# Substitutions in a nanobody against a Reichenbachiella FISUMP protein

The target is a FISUMP domain-containing protein from Reichenbachiella sp., or possibly one domain of it: MNKIVWFFALCLPLNTLAQSEVLVDQRDDQSYGIGEVNGQIWMLENLNLETDLSKKLSTKEEIRYPQIKGRWYHMNELDSICPVDWRLPTADDWIGYFDLLSKMTGAAPKINSRKADITITKFSRHFDLFTADNPLNIVPAGIFQGSVFMYAPESADYWLQNLTTEKREQNNKGYKPVKISYPGKSHIHLFNEFTVIHSHDHHLELDEMELLRRFLIRCIKEDQ

The starting nanobody: EVQLQASGGGLVQAGGSLRLSCAASRSDSIIQTMGWYRQAPGKQRELVASISIGGHEAYPDSVKGRFAISRDNAENTVYLQMNSLKPEDTAVYYCNTEDDYNDFFWGQGTQVTVSS

Backbone model:
Amino acid sequence: MNKIVWFFALCLPLNTLAQSEVLVDQRDDQSYGIGEVNGQIWMLENLNLETDLSKKLSTKEEIRYPQIKGRWYHMNELDSICPVDWRLPTADDWIGYFDLLSKMTGAAPKINSRKADITITKFSRHFDLFTADNPLNIVPAGIFQGSVFMYAPESADYWLQNLTTEKREQNNKGYKPVKISYPGKSHIHLFNEFTVIHSHDHHLELDEMELLRRFLIRCIKEDQ
Amino acid sequence: EVQLQASGGGLVQAGGSLRLSCAASRSDSIIQTMGWYRQAPGKQRELVASISIGGHEAYPDSVKGRFAISRDNAENTVYLQMNSLKPEDTAVYYCNTEDDYNDFFWGQGTQVTVSS
Repeated sequence: MNKIVWFFALCLPLNTLAQSEVLVDQRDDQSYGIGEVNGQIWMLENLNLETDLSKKLSTKEEIRYPQIKGRWYHMNELDSICPVDWRLPTADDWIGYFDLLSKMTGAAPKINSRKADITITKFSRHFDLFTADNPLNIVPAGIFQGSVFMYAPESADYWLQNLTTEKREQNNKGYKPVKISYPGKSHIHLFNEFTVIHSHDHHLELDEMELLRRFLIRCIKEDQ
Repeated sequence: EVQLQASGGGLVQAGGSLRLSCAASRSDSIIQTMGWYRQAPGKQRELVASISIGGHEAYPDSVKGRFAISRDNAENTVYLQMNSLKPEDTAVYYCNTEDDYNDFFWGQGTQVTVSS
């Protein structure tokens, strides 16, 4: 629900409207910068909605990493995590972003995949995914493993939209029990020299430690 | 596939020290993180220490200041120096690696027992 703010074109200085391209989350009234990247509107800041399962940096960690903002979310809270009319990115949304980065930097990605649902994009050496002019303002914000903050300042992980797909028995039979998936199991792991897209459609059972992990959220505006 | 060989456990009195080591086999994948976890009887496995390929360390509050992790990237070996040991540190300690595919590999575990 957006409120209309009117300007009256009189000489009074108090009626100035400041307009910025932001998303206001109606759940907590926080504002996030937004911008167009590869033809889609992305949040340019990490989600910071407080939830029972999410983690945030301690005061000491905030002082050490003043560039890191947002909260890290558990897989069990992803179904409605983005604001109304916004969604989690897909793997293809992130691949489109990597294509943009490749054009901007001249870095040649090397894509290496072990399975159809796992995509690894590697850039040549000396590429820094987290440069100050990256279009999404992504920083190497790390993750939480339970209550332990780790991987900063080297990497970041973001939850992906979990595409519901019907898996045929041949995809998983004869190896391990078929898991269509836990929602929100898919995530992208960003390093400064390469990235890994890890889909929840992976046939392996989740390691117990993966069930304790928390990753970041960036939302994309739903289509028209 | 990464195979892990851990050593260095044993029995020690409270206040004592132990040093664990764990060597990971060579692989074509990049070992991004090496770490130590522990599990006491009837409890969930918990992270004790983590070290990235860049040397950045992480610890839970329960061991911070007493335990120190280090890594030899040339030998793919991780170490855990455990000082000022307490009876509540008694557990099976597991080394692990996480590679650039986010696959976890685990060692067999080594018993650490701290007597009061």

The site spans target strands bearing R114, I120, K122, M150, F191, F194 and R213, a loop around Y151 and E154, and helical residues E208 to E210. Numbering is sequential along each chain, not by an antibody scheme; residues named here up to 106 are the binder's, and higher numbers are the target's.

All structures and binding outcomes below are computed, not measured. Each step modifies the template, the best design so far, which is replaced only when a variant scores above it.

## Step 1: Q32→F

Q32 in CDR1 rests against the target's F191. Phenylalanine is predicted to improve binding and enters the template. Its ring reaches H189 and F194 as well as F191, and probably suits this aromatic patch better than a polar amide does.

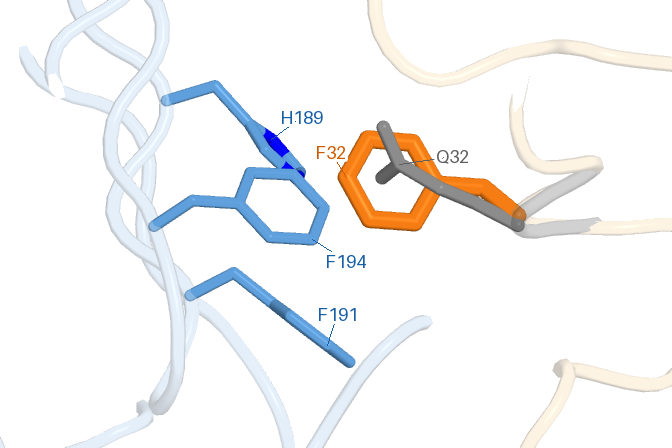
Q32→F beside H189, F191 and F194, with the old side chain gray, the new one orange and target residues blue. In every panel, a dashed line is a polar contact in that particular model; only those that persist from model to model count as bonds in the text.

## Step 2: A58→I + Y101→H

A58 in CDR2 touches the target's M150, while Y101 in CDR3 lies against R114 and I120 and hydrogen-bonds to R114. Predicted affinity falls sharply. The variant cannot be placed reliably on the target, so crowding at 58 and lost packing at 101 are only possibilities.

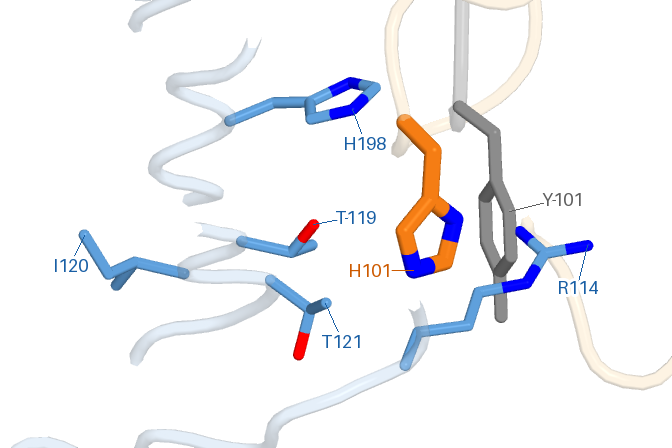
Y101→H with the target's R114, I120 and H198.

## Step 3: F32→E + G54→A + Y101→W

F32 occupies the aromatic patch, the backbone of G54 in CDR2 hydrogen-bonds to the target's E154, and Y101 meets R114 and I120. This variant scores below the template. E32 only grazes the patch, and A54 loses the backbone bond. W101 keeps I120 but trades R114 for S113 and a backbone hydrogen bond with H198. Any of these changes could contribute.

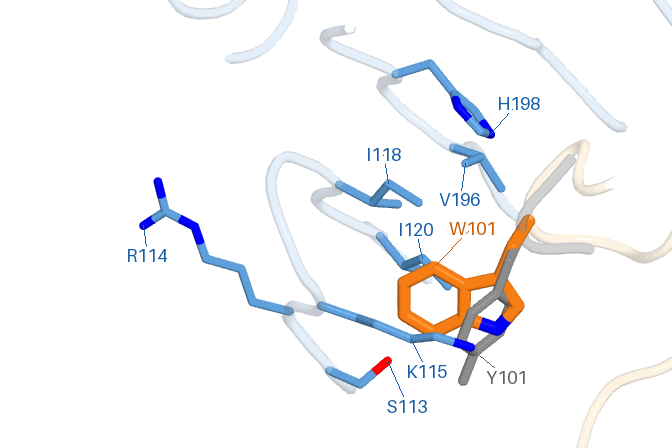
Y101→W with the target's S113, R114, I120 and H198.

## Step 4: H56→Y + N96→W + D100→E

H56 in CDR2 lies over the target's P153 and E154, hydrogen-bonding to the latter. In CDR3, N96 skims M209, and D100 contacts F194 and forms a salt bridge with K122. The combination is predicted to bind better and becomes the template.

Y56 keeps the packing without the hydrogen bond, while W96 and E100 touch the target only lightly. In the framework, Y37 gains a hydrogen bond to Q145, R45 meets M209 and L47 meets M150. Better framework seating may explain the gain, but no single substitution can be credited.

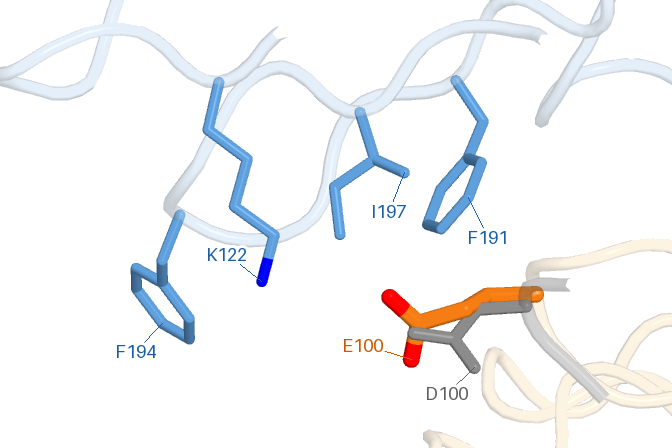
D100→E with the target's K122, F191, F194 and I197.

## Step 5: S29→Y

S29 in CDR1 has no lasting contact with the target. Predicted affinity is essentially unchanged, and the template keeps serine. The tyrosine finds no steady partner either, which probably explains its lack of effect.

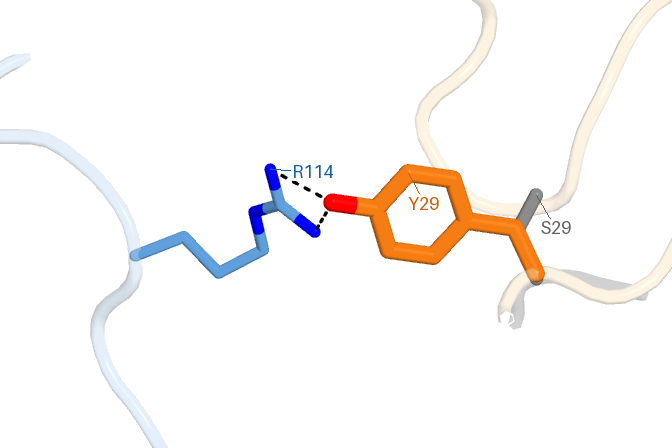
S29→Y with the target's R114.

## Step 6: W96→A + F104→K

W96 brushes the target's M150, Y151 and R213, and F104 in CDR3 lies across D207, M209, E210 and R213. The pair is predicted to impair binding. K104 forms a salt bridge with E210 but brings positive charge close to R213. A96 only skims M209, and the framework contacts gained in step 4 disappear. Repulsion and poorer seating are both plausible costs.

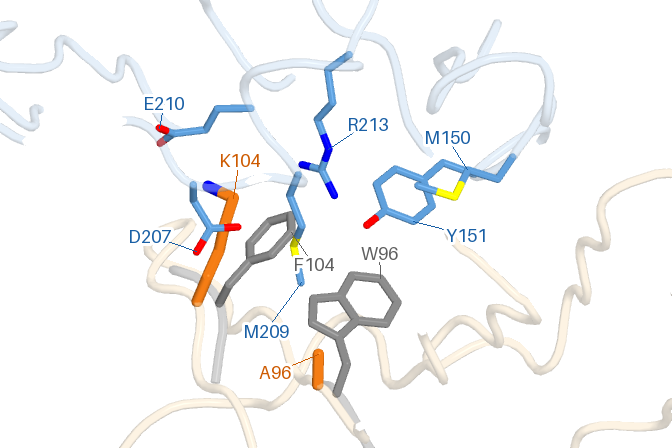
F104→K and W96→A with the target's M150, Y151, M209, E210 and R213.

## Step 7: S52→K

S52 in CDR2 hydrogen-bonds to the target's E154. With lysine, predicted affinity is far lower. K52 presses against Y151, E154 and F191, yet forms neither the hydrogen bond nor a salt bridge, and F32 loses touch with Y151. The space appears to suit a short hydroxyl side chain better than a long one, even of complementary charge.

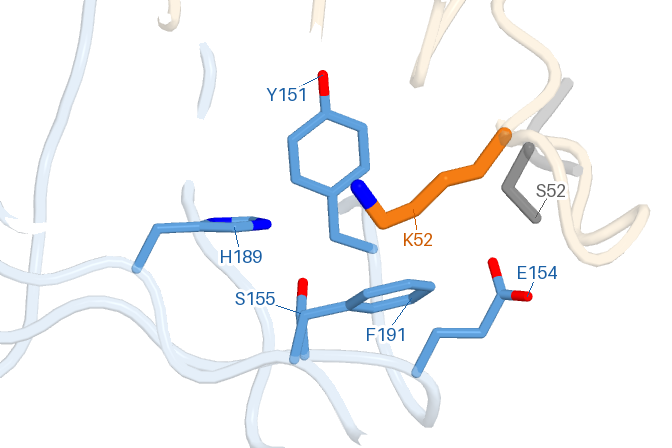
S52→K with the target's Y151, E154 and F191.

## Step 8: S52→T + Y101→D + F104→V

S52 bonds to the target's E154, Y101 lies against R114, I118 and I120, and F104 covers the surface around E210 and R213. The variant is predicted to bind worse. The binder shifts, with T52 retaining its hydrogen bond, D101 pairing with K122 and V104 losing steady contact. The new salt bridge may not repay the loss of both aromatic rings, though threonine's share is unknown.

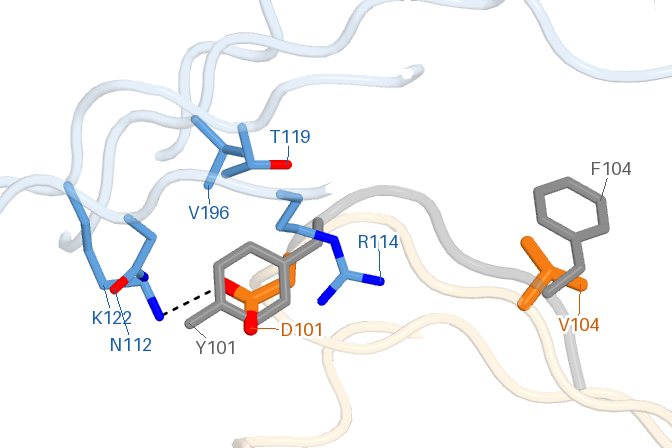
Y101→D and F104→V with the target's R114, K122 and V196, the old binder laid onto the new pose.

## Step 9: E98→I

E98 in CDR3 hydrogen-bonds to the target's Y151 and forms a salt bridge with R213. Predicted affinity drops steeply. Isoleucine can make neither bond and only grazes these residues, and several framework contacts go too. As the sole substitution, it points to the carboxylate as an anchor for the interface.

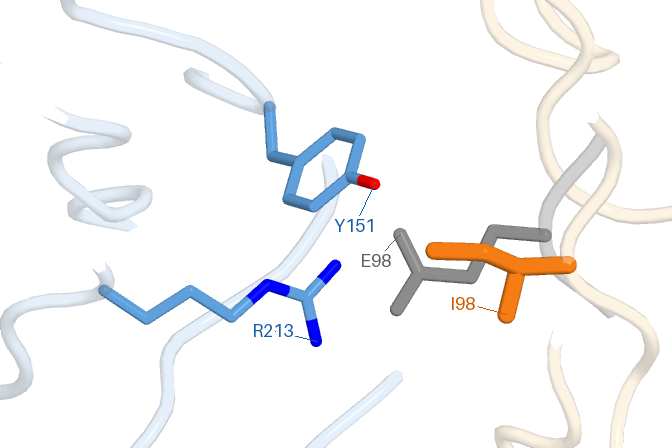
E98→I with the target's Y151 and R213.

## Step 10: Y59→F

Y59 in CDR2 lightly touches the target's V148. The variant scores about level with the template and is not kept. F59 makes the same faint contact, suggesting that the hydroxyl contributes little.

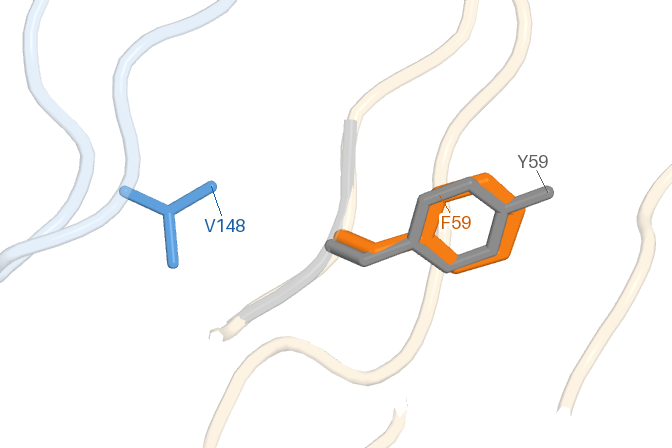
Y59→F with the target's V148.

## Step 11: F32→I + S52→D

F32 contacts the target's Y151, H189 and F191, and S52 bonds to E154. The pair scores far below the template and yields no dependable binding geometry. Aspartate could repel E154, and isoleucine lacks a ring for the aromatic patch, but neither explanation can be checked against contacts.

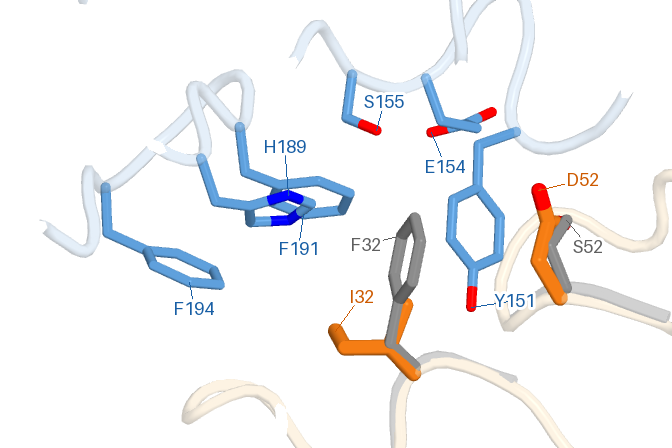
F32→I and S52→D with the target's Y151, E154, H189 and F191.

## Step 12: S52→F + Y101→R + D103→H

S52 bonds to the target's E154, Y101 rests on R114, I118 and I120, and D103 in CDR3 forms a salt bridge with K115. This set is predicted to impair binding severely, and its placement on the target is uncertain. Chemically, it removes a hydroxyl and an acid that both had partners, and adds positive charge near a basic stretch. The individual effects remain unresolved.

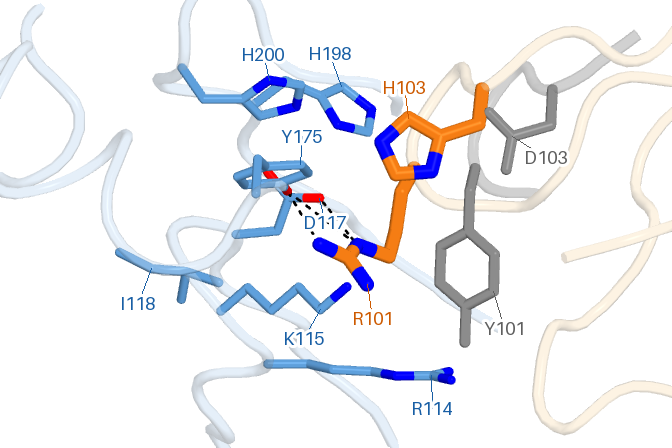
Y101→R and D103→H with the target's R114, K115 and I118.

## Step 13: S29→Y + T33→A

S29 has no steady partner, while T33 in CDR1 touches and hydrogen-bonds to the target's Y151. Predicted affinity rises, and both substitutions join the template.

Y29 just reaches R114, and A33 stays against Y151 without the hydrogen bond. F32 and E100 gain contact with F194, and R45 forms a salt bridge with E208. Since S29→Y alone was neutral on the same template, T33→A is the likelier cause, although the two may cooperate. A smaller side chain may let the binder settle more closely.

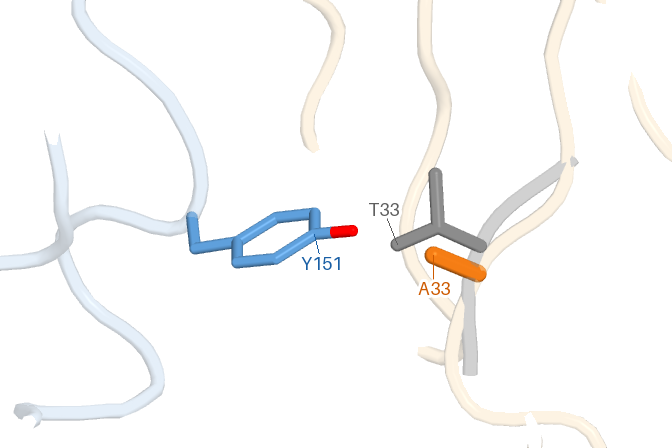
T33→A with the target's Y151.

## Step 14: I53→D + Y56→D + Y101→R

I53 in CDR2 touches the target's F191, Y56 covers P153 and E154, and Y101 lies against R114, I118 and I120. The variant is predicted to bind much worse. D53 loses contact, D56 instead bonds to the backbone of Y151, and R101 is left with a backbone hydrogen bond to H198. F32 also leaves E154 and F194. Replacing so much nonpolar surface with charge is the likely shared cause.

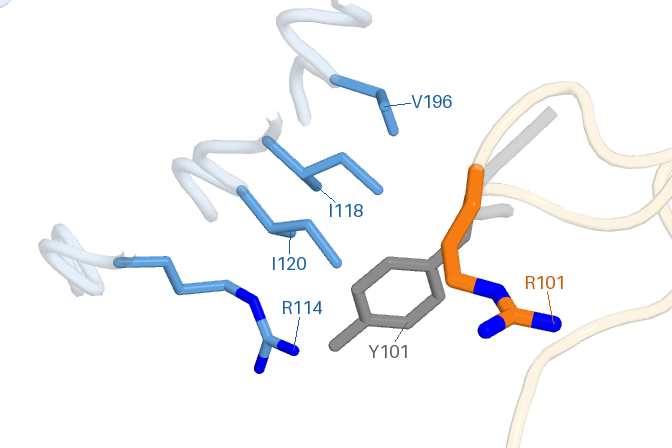
Y101→R with the target's R114, I118 and I120.

## Step 15: Y101→F + N102→R + F104→D

Y101 contacts the target's R114, I118 and I120, its neighbor N102 touches H198, and F104 rests on E210 and R213. Predicted affinity is lower. F101 retains only I120. R102 gains a salt bridge with D157 and a hydrogen bond to H189, but sits near R213, while D104 sits near D207. These like charges and the lost packing may outweigh the new bonds.

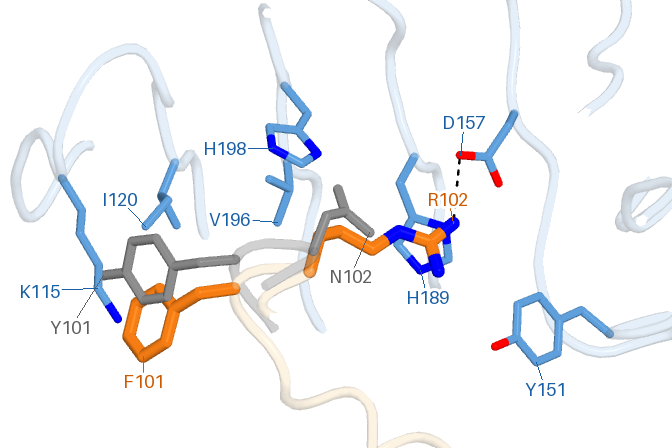
N102→R and Y101→F with the target's I120, D157, H189 and H198.

## Step 16: E100→D

E100 touches the target's F194 and, in this template, forms a salt bridge with K122. Restoring aspartate leaves predicted binding about the same, so glutamate stays. D100 keeps F194 but loses the bridge, which therefore seems dispensable. This also hints that step 4 owed its gain to the other substitutions.

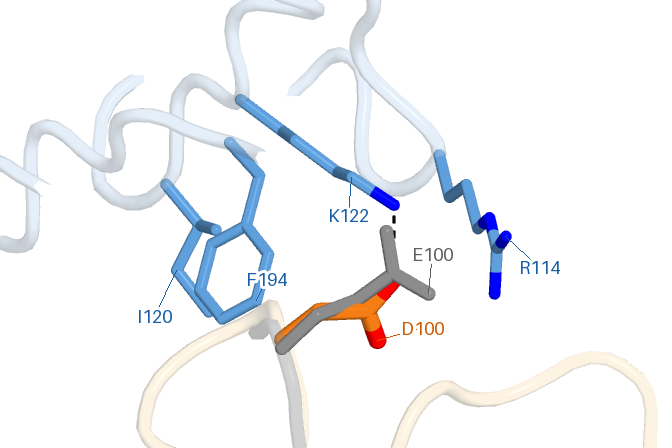
E100→D with the target's K122 and F194.

## Step 17: F32→T + E98→L

F32 contacts the target's Y151, E154, H189, F191 and F194, and E98 bonds to Y151 and R213. Predicted affinity falls a long way. The binder moves, T32 holds only F191, and L98 merely brushes M150 and R213. The result agrees with steps 1 and 9, though it cannot divide the cost between ring and carboxylate.

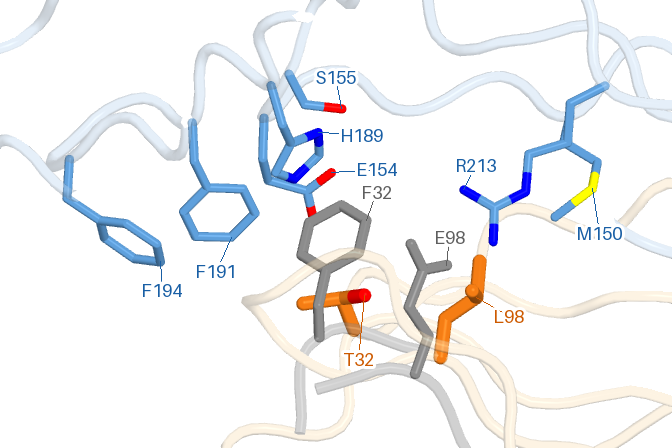
F32→T and E98→L with the target's M150, F191, F194 and R213.

## Step 18: I30→T + S50→R + F104→A

I30 in CDR1 touches the target's F194, S50 in CDR2 grazes M150, and F104 lies on E210 and R213. The variant scores far below the template, and no trustworthy complex emerges. Lost nonpolar surface at 30 and 104, or arginine's bulk at 50, might be responsible, but there are no contacts to judge by.

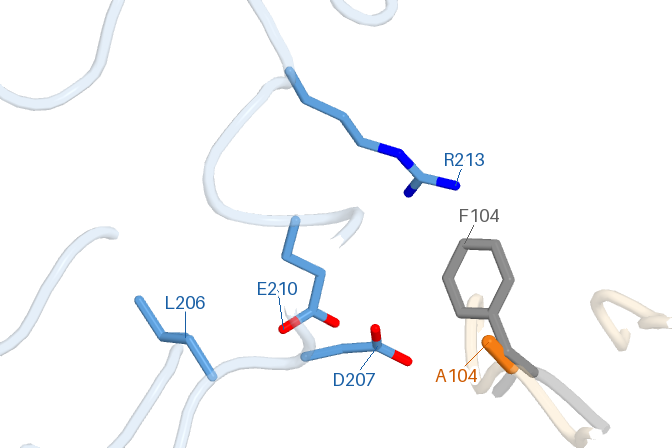
F104→A with the target's D207, E210 and R213.

## The best design

The template from step 13 is the best overall, carrying S29→Y + Q32→F + T33→A + H56→Y + N96→W + D100→E. It is predicted to bind far better than the start, and its interface is modelled with confidence.

Its sequence: EVQLQASGGGLVQAGGSLRLSCAASRSDYIIFAMGWYRQAPGKQRELVASISIGGYEAYPDSVKGRFAISRDNAENTVYLQMNSLKPEDTAVYYCWTEDEYNDFFWGQGTQVTVSS

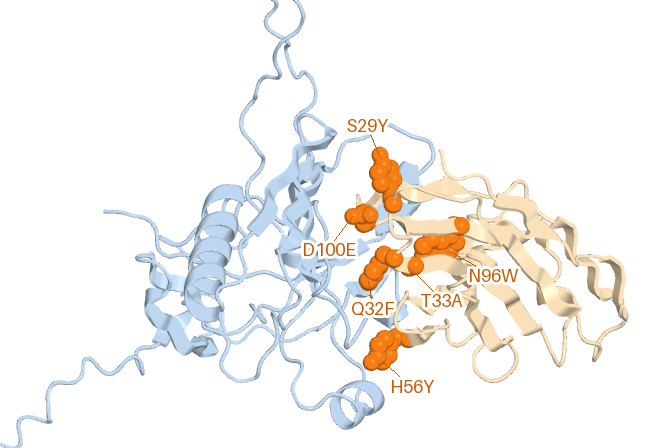
The final complex, with the target pale blue, the binder pale orange and side chains that differ from the start as orange spheres.

## What this target wants from a binder

The predictions most clearly favor an aromatic ring at binder position 32 against the target's H189, F191 and F194, a small hydroxyl side chain at 52 for E154, and glutamate at 98 for Y151 and R213. Each is supported by a single substitution. Alanine at 33, against Y151, is probably favored too.

Evidence from combined substitutions is weaker, but supports keeping Y101 against the target's R114, I118 and I120, F104 over E210 and R213, and nonpolar or aromatic side chains at 53 and 56 by F191 and P153. Y56 and W96 arrived with a predicted gain, though neither was tested alone. Positions 29, 59 and 100 tolerate the alternatives tried.

The predictions argue against bulk at 52, a hydrophobic residue at 98, and trading aromatic packing for charge. New salt bridges at 101, 102 and 104 all came in variants with lower predicted affinity, so an opposite charge nearby is not enough to justify a substitution, especially where a like charge is also close.